# Designing a minibinder against limonene-1,2-epoxide hydrolase

The target is limonene-1,2-epoxide hydrolase from Pseudomonadota.

Target sequence: MSLIEAFNANDLDAITDHFTDTSVYHNIPMEAVTGAAAIREALNGFLGMSTAIDWVLVHIAEGEDGAVLTERVDRFEINGKWLELPVMGTFEVSGGKIQAWRDYFDLNQFQSQLA

Starting binder, the first template: GDFKGMTKEEIKEAIKKVIKKVLKKAKKLKKKTDDDKDKKFLSKAEKQAKHFKKVADNPEVREYILMFLLMLLKILNNDFQ

Computed backbone of the complex, before any changes:
Amino acid sequence: MSLIEAFNANDLDAITDHFTDTSVYHNIPMEAVTGAAAIREALNGFLGMSTAIDWVLVHIAEGEDGAVLTERVDRFEINGKWLELPVMGTFEVSGGKIQAWRDYFDLNQFQSQLA
Amino acid sequence: GDFKGMTKEEIKEAIKKVIKKVLKKAKKLKKKTDDDKDKKFLSKAEKQAKHFKKVADNPEVREYILMFLLMLLKILNNDFQ
């Protein structure tokens, strides 16, 4: 199951299986998070209160070094309201696991949707 | 929230305060509503806030925890009848 498929299934266990204890997940406006257990907790905040997840892949490319570059719109339904986050994300994959994941986005744009 | 202006100690204290507000507000709203969807959401919010209380000692996830708690509190304050 791909990472996006695991998110769209709202399957935190399947998502967590993509990481190791040395993986780094970095939402650039926030602190970097190291290790599958801590990454799971960071992701659980978004997923635990969501009733539907709809991550839309707009563009995908692979660099010559094997890095995967994505443009996405990450959508979450929380208490009957859809929130949307345009994201550029980079994934560094080794041994079938994500070693580094960086998401670039406007945090204030996301948070203002709740007001 | 912009957490860049807060110290690690301020974030830790803010988490404690917002957890108490979320739990208090969710319990209050749960007693007032007869809507099954509202009750389900409010119970999940309580469970989530209690879980965050248990894991808040990990400094790498504290900003995420605070952000999610503030989102929950906004939803509880703005979106319930």
């Amino acid at each position: 199951m791909s990472l996006i498929e695991a998110f769209n299934a709202n399957d935190l266990d399947a998502i967590t299986d993509h990481f190791t204890d040395t993986s780094v997940y970095h939402n650039i406006p926030m602190e970097a998070v190291t290790g599958a257990a801590a990454i799971r907790e960071a992701l659980n905040g978004f997923l635990g209160m969501s009733t539907a997840i709809d991550w839309v892949l707009v563009h995908i490319a692979e660099g010559e070094d094997g890095a995967v570059l994505t443009e996405r719109v990450d959508r979450f339904e929380i208490n009957g309201k859809w929130l949307e986050l345009p994201v550029m994300g980079t994934f560094e994959v080794s041994g079938g696991k994500i070693q580094a994941w960086r998401d670039y986005f406007d945090l204030n744009q996301f948070q203002s949707q709740l007001a | 929230g912009d957490f860049k202006g807060m110290t690690k100690e301020e974030i830790k204290e803010a988490i404690k305060k917002v957890i108490k507000k979320v739990l208090k507000k969710a319990k209050k709203l749960k007693k007032k509503t007869d809507d099954d969807k509202d009750k389900k959401f409010l119970s999940k919010a309580e469970k989530q806030a209690k879980h965050f209380k248990k894991v808040a000692d990990n400094p790498e996830v504290r900003e995420y925890i605070l952000m999610f708690l503030l989102m929950l509190l906004k939803i509880l304050n703005n979106d319930f009848q």

All structures and binding outcomes here are computed predictions, and none is measured.

## The surface around target G45, A38 and N79

The first mutant changes F to D at position 52, where the binder's ring rests against target G45. The complex is likely far looser than with the template, and no reliable pose emerges. Glycine leaves the target's backbone exposed, and covering it with a carboxylate probably carries a high desolvation cost.

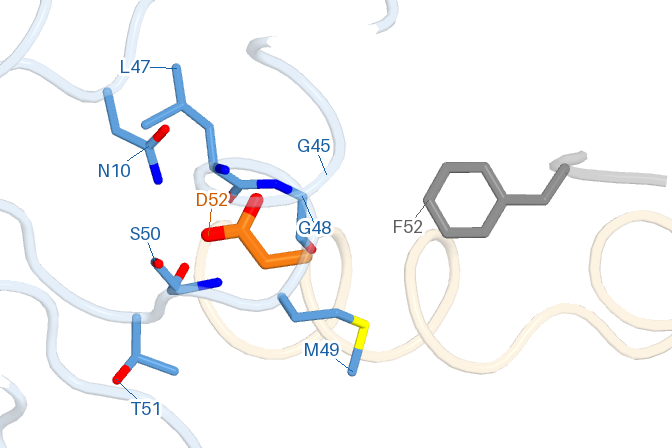
F to D at position 52, overlaid on the template's pose near target G45 and M49, with the old side chain gray, the new one orange and target residues blue. Throughout, dashed lines are the polar contacts of just the one model drawn; the text follows the consensus of the predictions, so the two can differ.

The next change is V to I at position 61, which contacts target A38. Predicted binding is essentially flat. Isoleucine also reaches target V33, so the site seems to accommodate extra bulk without rewarding it.

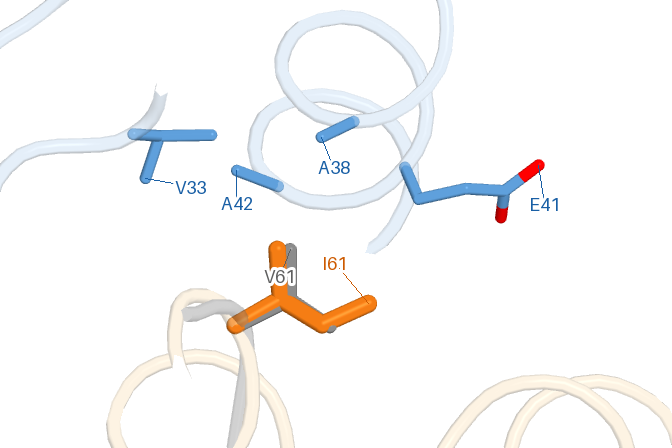
V to I at position 61, beside target V33 and A38.

Another mutant combines V to T at position 61, K to R at position 74 and F to Y at position 80. The old residues respectively touch target A38, graze Q111 and L114, and rest on N79. The combination is expected to weaken the complex. Binder R74 hydrogen-bonds to the target's Q111 backbone and Y80 to its N79, while T61 adds contact with its E41. These gains do not explain the decline, although a hydroxyl may suit the nonpolar A38 poorly.

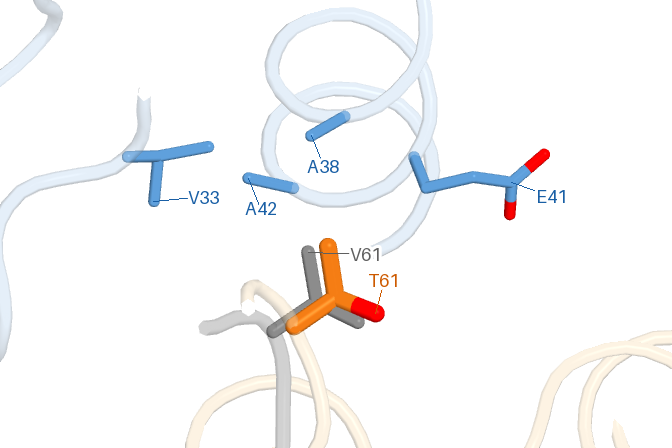
V to T at position 61, near target A38 and E41.

## Target N27 to T34 and the F46 patch

E to K at position 60 comes with Y to V at position 64. Binder E60 touches target V33 and hydrogen-bonds to the T34 backbone. Y64 bonds to target N27 and the E31 backbone while lying against M30, V33 and A42. Predicted engagement wanes sharply. Lysine only skims the target, and valine retains just A42. Losing the polar anchor to N27 is a plausible cause, though the changes are not separated.

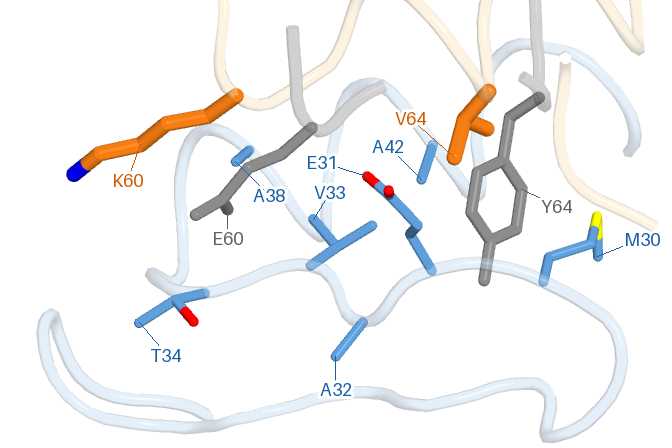
E to K at position 60 and Y to V at position 64, near target M30, T34 and A42.

F to I at position 41 is paired with Y to F at position 64. The former ring meets target M49, I78 and N79, and the latter bonds to N27. This complex is likely far looser than the template's, and the binder cannot be placed with confidence. Either the smaller residue at 41 or the missing hydroxyl at 64 could be responsible.

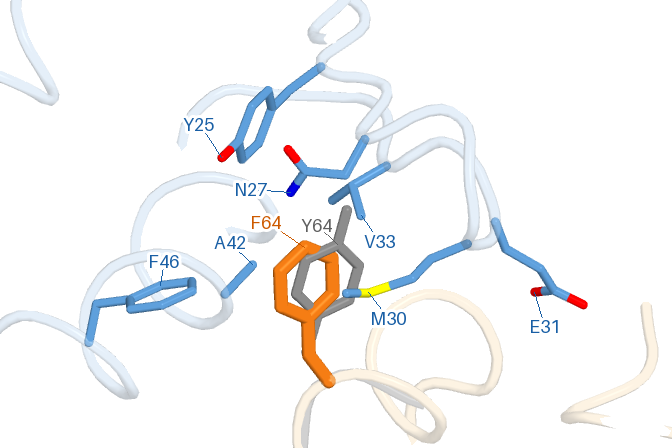
Y to F at position 64, near target N27, M30 and V33.

F to I at position 68 replaces a ring lying over target G45 and F46. The prediction is that binding falls steeply. Isoleucine meets G45 and M49 but misses F46, and binder F41, K44 and Q48 all lose contact with M49. A branched side chain probably cannot reproduce the ring's broad, flat fit.

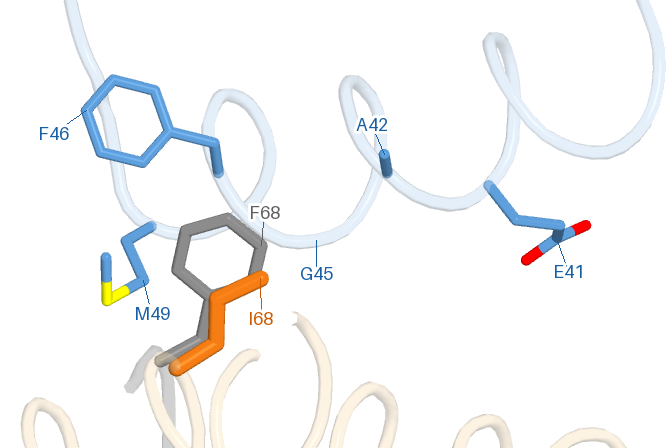
F to I at position 68, beside target G45, F46 and M49.

Y to H at position 64 alters the residue spanning target N27, M30, E31, V33 and A42. The change is expected to strengthen the complex, and this mutant becomes the template. Histidine keeps the N27 hydrogen bond and the M30 and A42 contacts. Binder F52, V61 and F68 newly reach target N44, V33 and M49, respectively, suggesting that a smaller polar residue lets its neighbors settle closer.

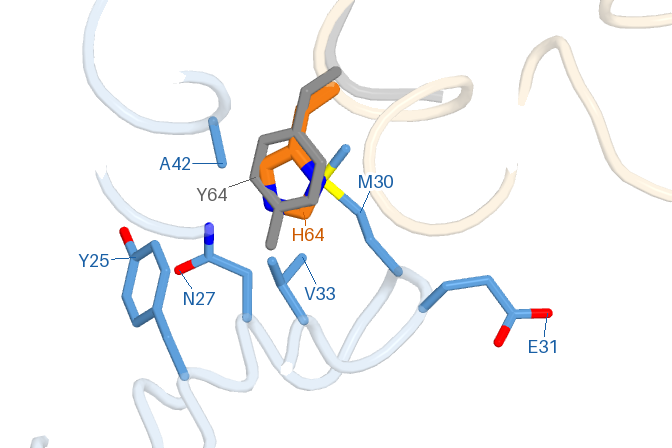
Y to H at position 64, near target N27, M30 and A42.

## The central helical face and its borders

The next mutant carries Q to F at position 48, V to R at position 55 and F to L at position 68. Binder Q48 bonds to the target's N44 backbone and touches M49, V55 meets E41, and F68 covers G45, F46 and M49. Modelled engagement drops greatly. Arginine forms a salt bridge with E41, but the N44 bond disappears and leucine loses M49. The ring at 68 is a likely loss, given the result with isoleucine.

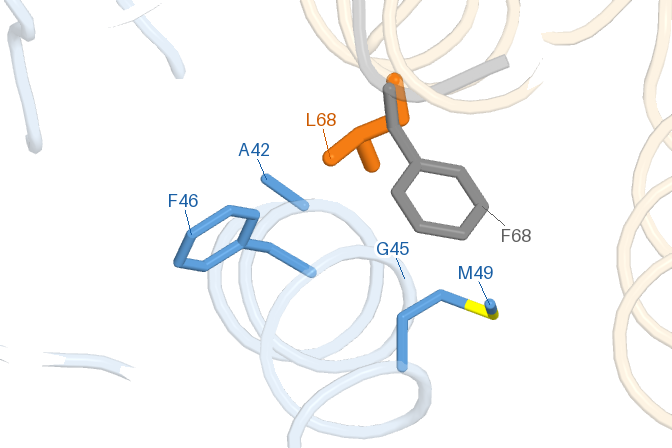
F to L at position 68, beside target G45, F46 and M49.

T to S at position 7 accompanies H to N at position 64 and M to T at position 71. Binder T7 has no stable contact, H64 bonds to target N27, and M71 touches F46, F110 and L114. The complex is likely about as tight as before, so the template stays. Threonine gives up F110, while asparagine preserves the N27 bond and adds one to the E31 backbone. Position 64 thus appears to need hydrogen bonding more than a ring.

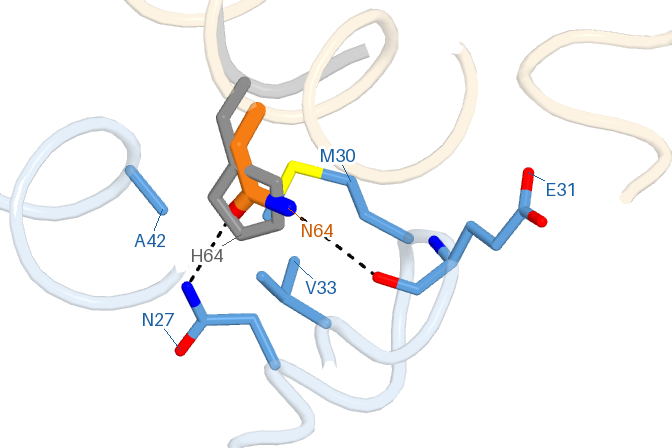
H to N at position 64, near target N27, M30 and E31.

E to S at position 60 removes the glutamate bonded to the target's T34 backbone. The forecast for binding is flat. Serine only brushes target A32, V33 and A38, so that bond seems dispensable, which points toward position 64 in the earlier lysine and valine mutant.

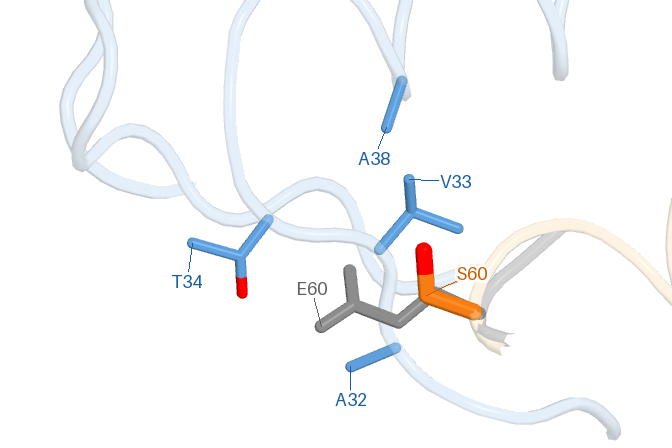
E to S at position 60, near target A32, V33, T34 and A38.

Q to D at position 48 is combined with D to T at position 79. The glutamine contacts target N44 and M49, while the aspartate grazes target N79. The pair is expected to weaken the complex greatly. Both new residues make only faint contact, and binder K44 loses target M49. A short, charged side chain at 48 probably suits this glycine and methionine surface poorly.

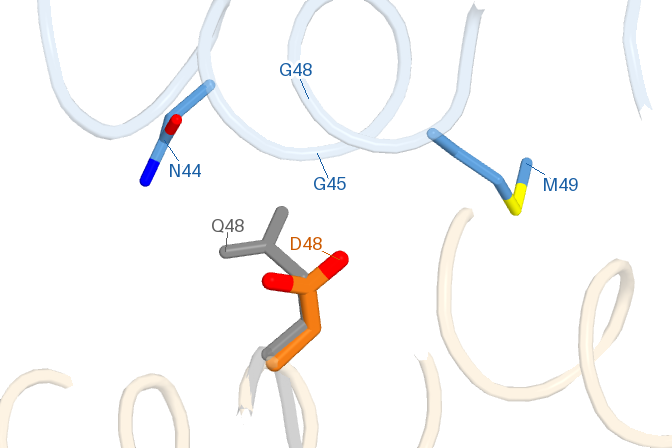
Q to D at position 48, near target N44, G45, G48 and M49.

F to I at position 41, Q to N at position 48 and F to M at position 68 together replace residues that all touch target M49. Predicted engagement falls sharply, leaving no dependable pose. Thinning the cover around M49 may be the cause, but no single change can be blamed.

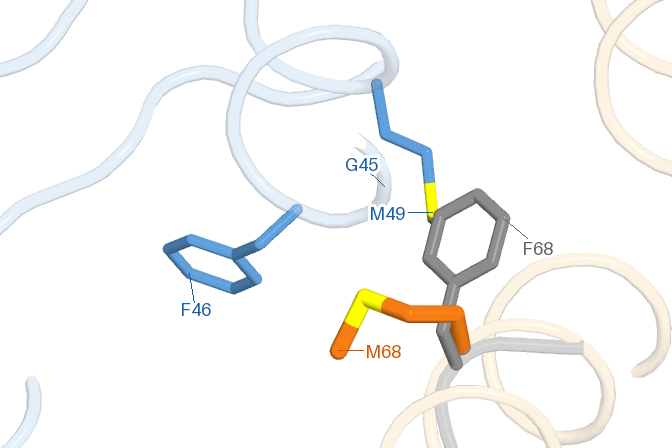
F to M at position 68, near target G45, F46 and M49.

## Target E31 and the L114 edge

A further mutant has F to M at position 52, E to Q at position 63 and N to I at position 78. Binder F52 covers target N44 and G45, E63 bonds to the E31 backbone near that residue's like charge, and N78 grazes L114. The complex is likely tighter, and all these changes enter the template. Glutamine keeps the bond and adds target M30, binder F3 reaches target L107, and the new methionine and isoleucine touch only lightly. Relief of charge repulsion is a plausible contributor, though it is not isolated.

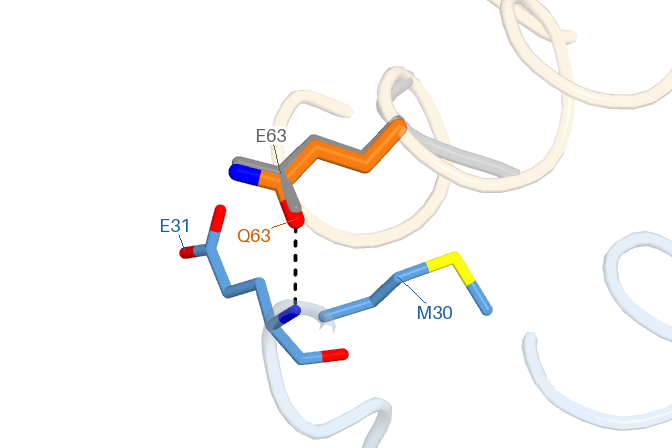
E to Q at position 63, beside target M30 and E31.

I to T at position 78 alters a binder residue that just skims target L114. Predicted binding stays about level. Threonine skims it too, and although binder F3 loses target L107, isoleucine appears inessential here.

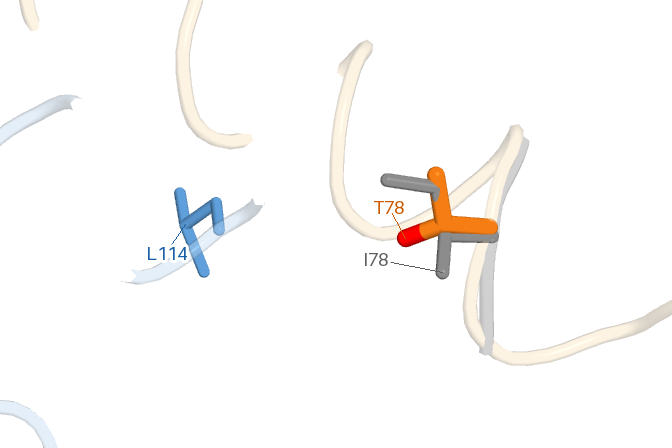
I to T at position 78, near target L114.

E to F at position 60, Q to D at position 63 and D to E at position 79 come together. The old residues respectively bond to the target's T34 backbone, contact M30 and E31, and brush N79 and K81. The set is expected to weaken the complex. Phenylalanine makes little contact and binder F3 loses target M30 and L107, while binder E79 and K8 form salt bridges with target K81 and E31. Returning a negative charge to position 63 may offset those gains.

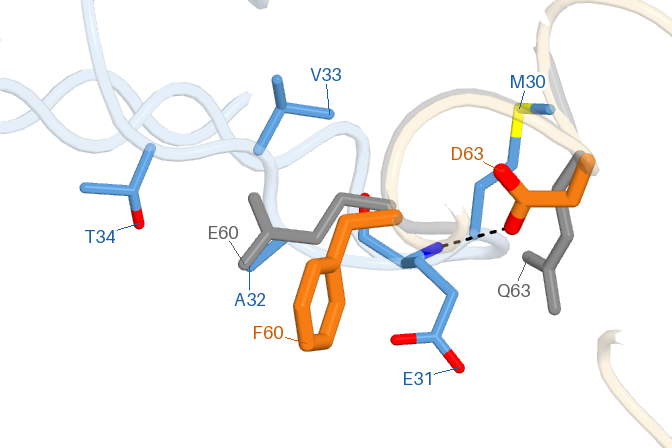
Q to D at position 63 and E to F at position 60, near target M30, E31 and V33.

## The nonpolar surface around target F46 and M49

Q to M at position 48 joins M to L at position 67. The glutamine contacts target N44 and M49, and the original methionine touches M30 and F46. Modelled engagement intensifies, making this the template. Binder M48 lies along target N44, G45, G48 and M49, while L67 extends its contacts to L107 and Q111. Broader nonpolar coverage probably outweighs the lost N44 hydrogen bond, with the credit undivided between the changes.

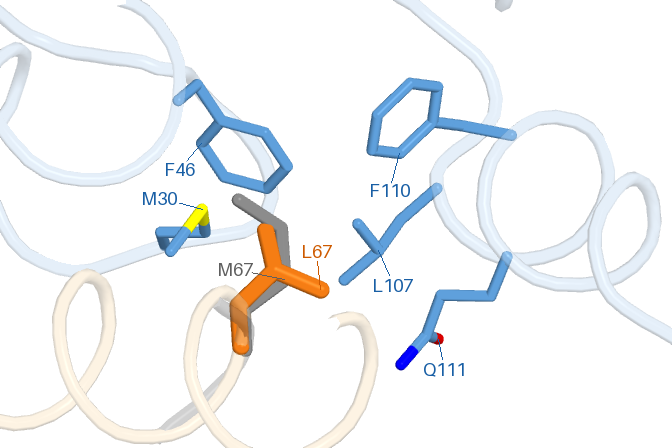
M to L at position 67, among target M30, F46, L107 and Q111.

The next mutant combines G to Q at position 1, E to S at position 60 and M to T at position 71. Binder G1 bonds to target Q111, E60 bonds to the T34 backbone, and M71 touches F46, I78 and L114. The complex is likely no different in strength, and the template stands. Glutamine meets target N108, serine makes only light contact and threonine retains just F46. Binder I75 and I78 move against target L114, perhaps compensating.

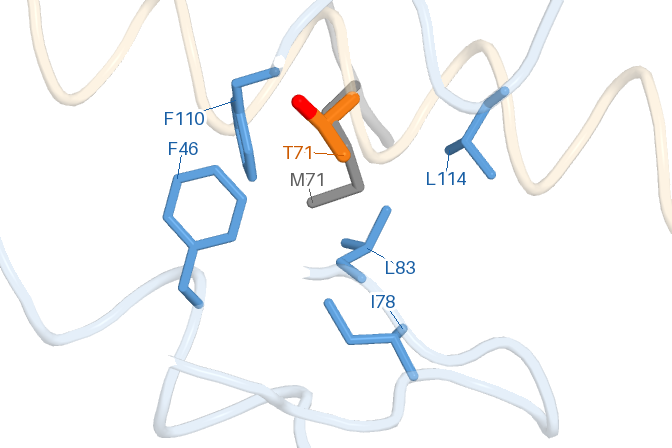
M to T at position 71, near target F46, I78 and L114.

F to M at position 68, now alone, replaces the ring over target G45, F46 and M49. Binding is predicted to go down. Methionine retains G45 and F46 but loses M49, again suggesting that a nonpolar chain cannot match the ring's coverage.

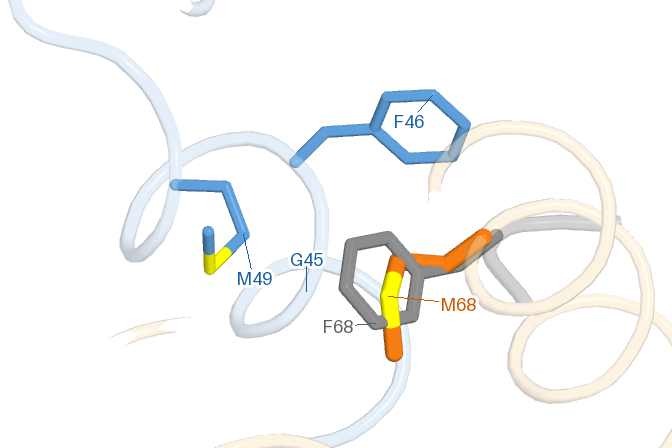
F to M at position 68, beside target G45, F46 and M49.

## What the target asks of a binder

The best design carries M48, M52, Q63, H64, L67 and I78, and is predicted to bind far better than the starting binder.

Final sequence: GDFKGMTKEEIKEAIKKVIKKVLKKAKKLKKKTDDDKDKKFLSKAEKMAKHMKKVADNPEVRQHILLFLLMLLKILNIDFQ

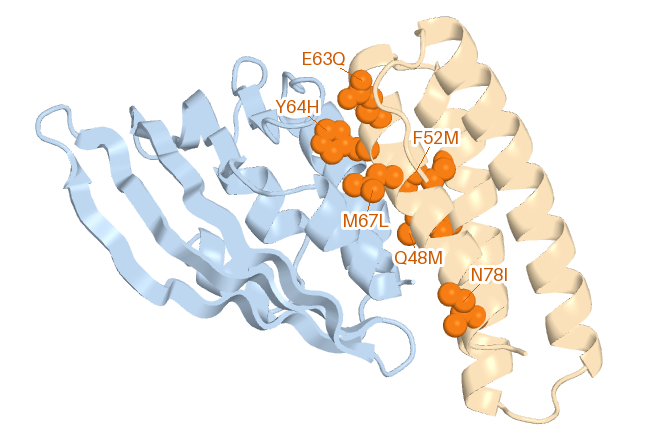
The final complex, with the target pale blue, the binder pale orange and side chains that differ from the start as orange spheres.

The predictions favor a nonpolar center built on binder F68, over target G45, F46 and M49. Methionine at 48 and leucine at 67 jointly extend it, and position 52 accepts phenylalanine or methionine. Binder F41 is worth retaining, although it is never changed alone. Beside this center, position 64 favors a compact hydrogen-bonding residue facing target N27, and position 63 appears to prefer a neutral one near target E31. Binder positions 60, 61, 71 and 78 allow some variation.

The predictions argue against aspartate at 52 and probably at 48, an aliphatic replacement for F68, and probably a residue at 64 that cannot hydrogen-bond. Added salt bridges at the rim do not rescue the mutants that carry them.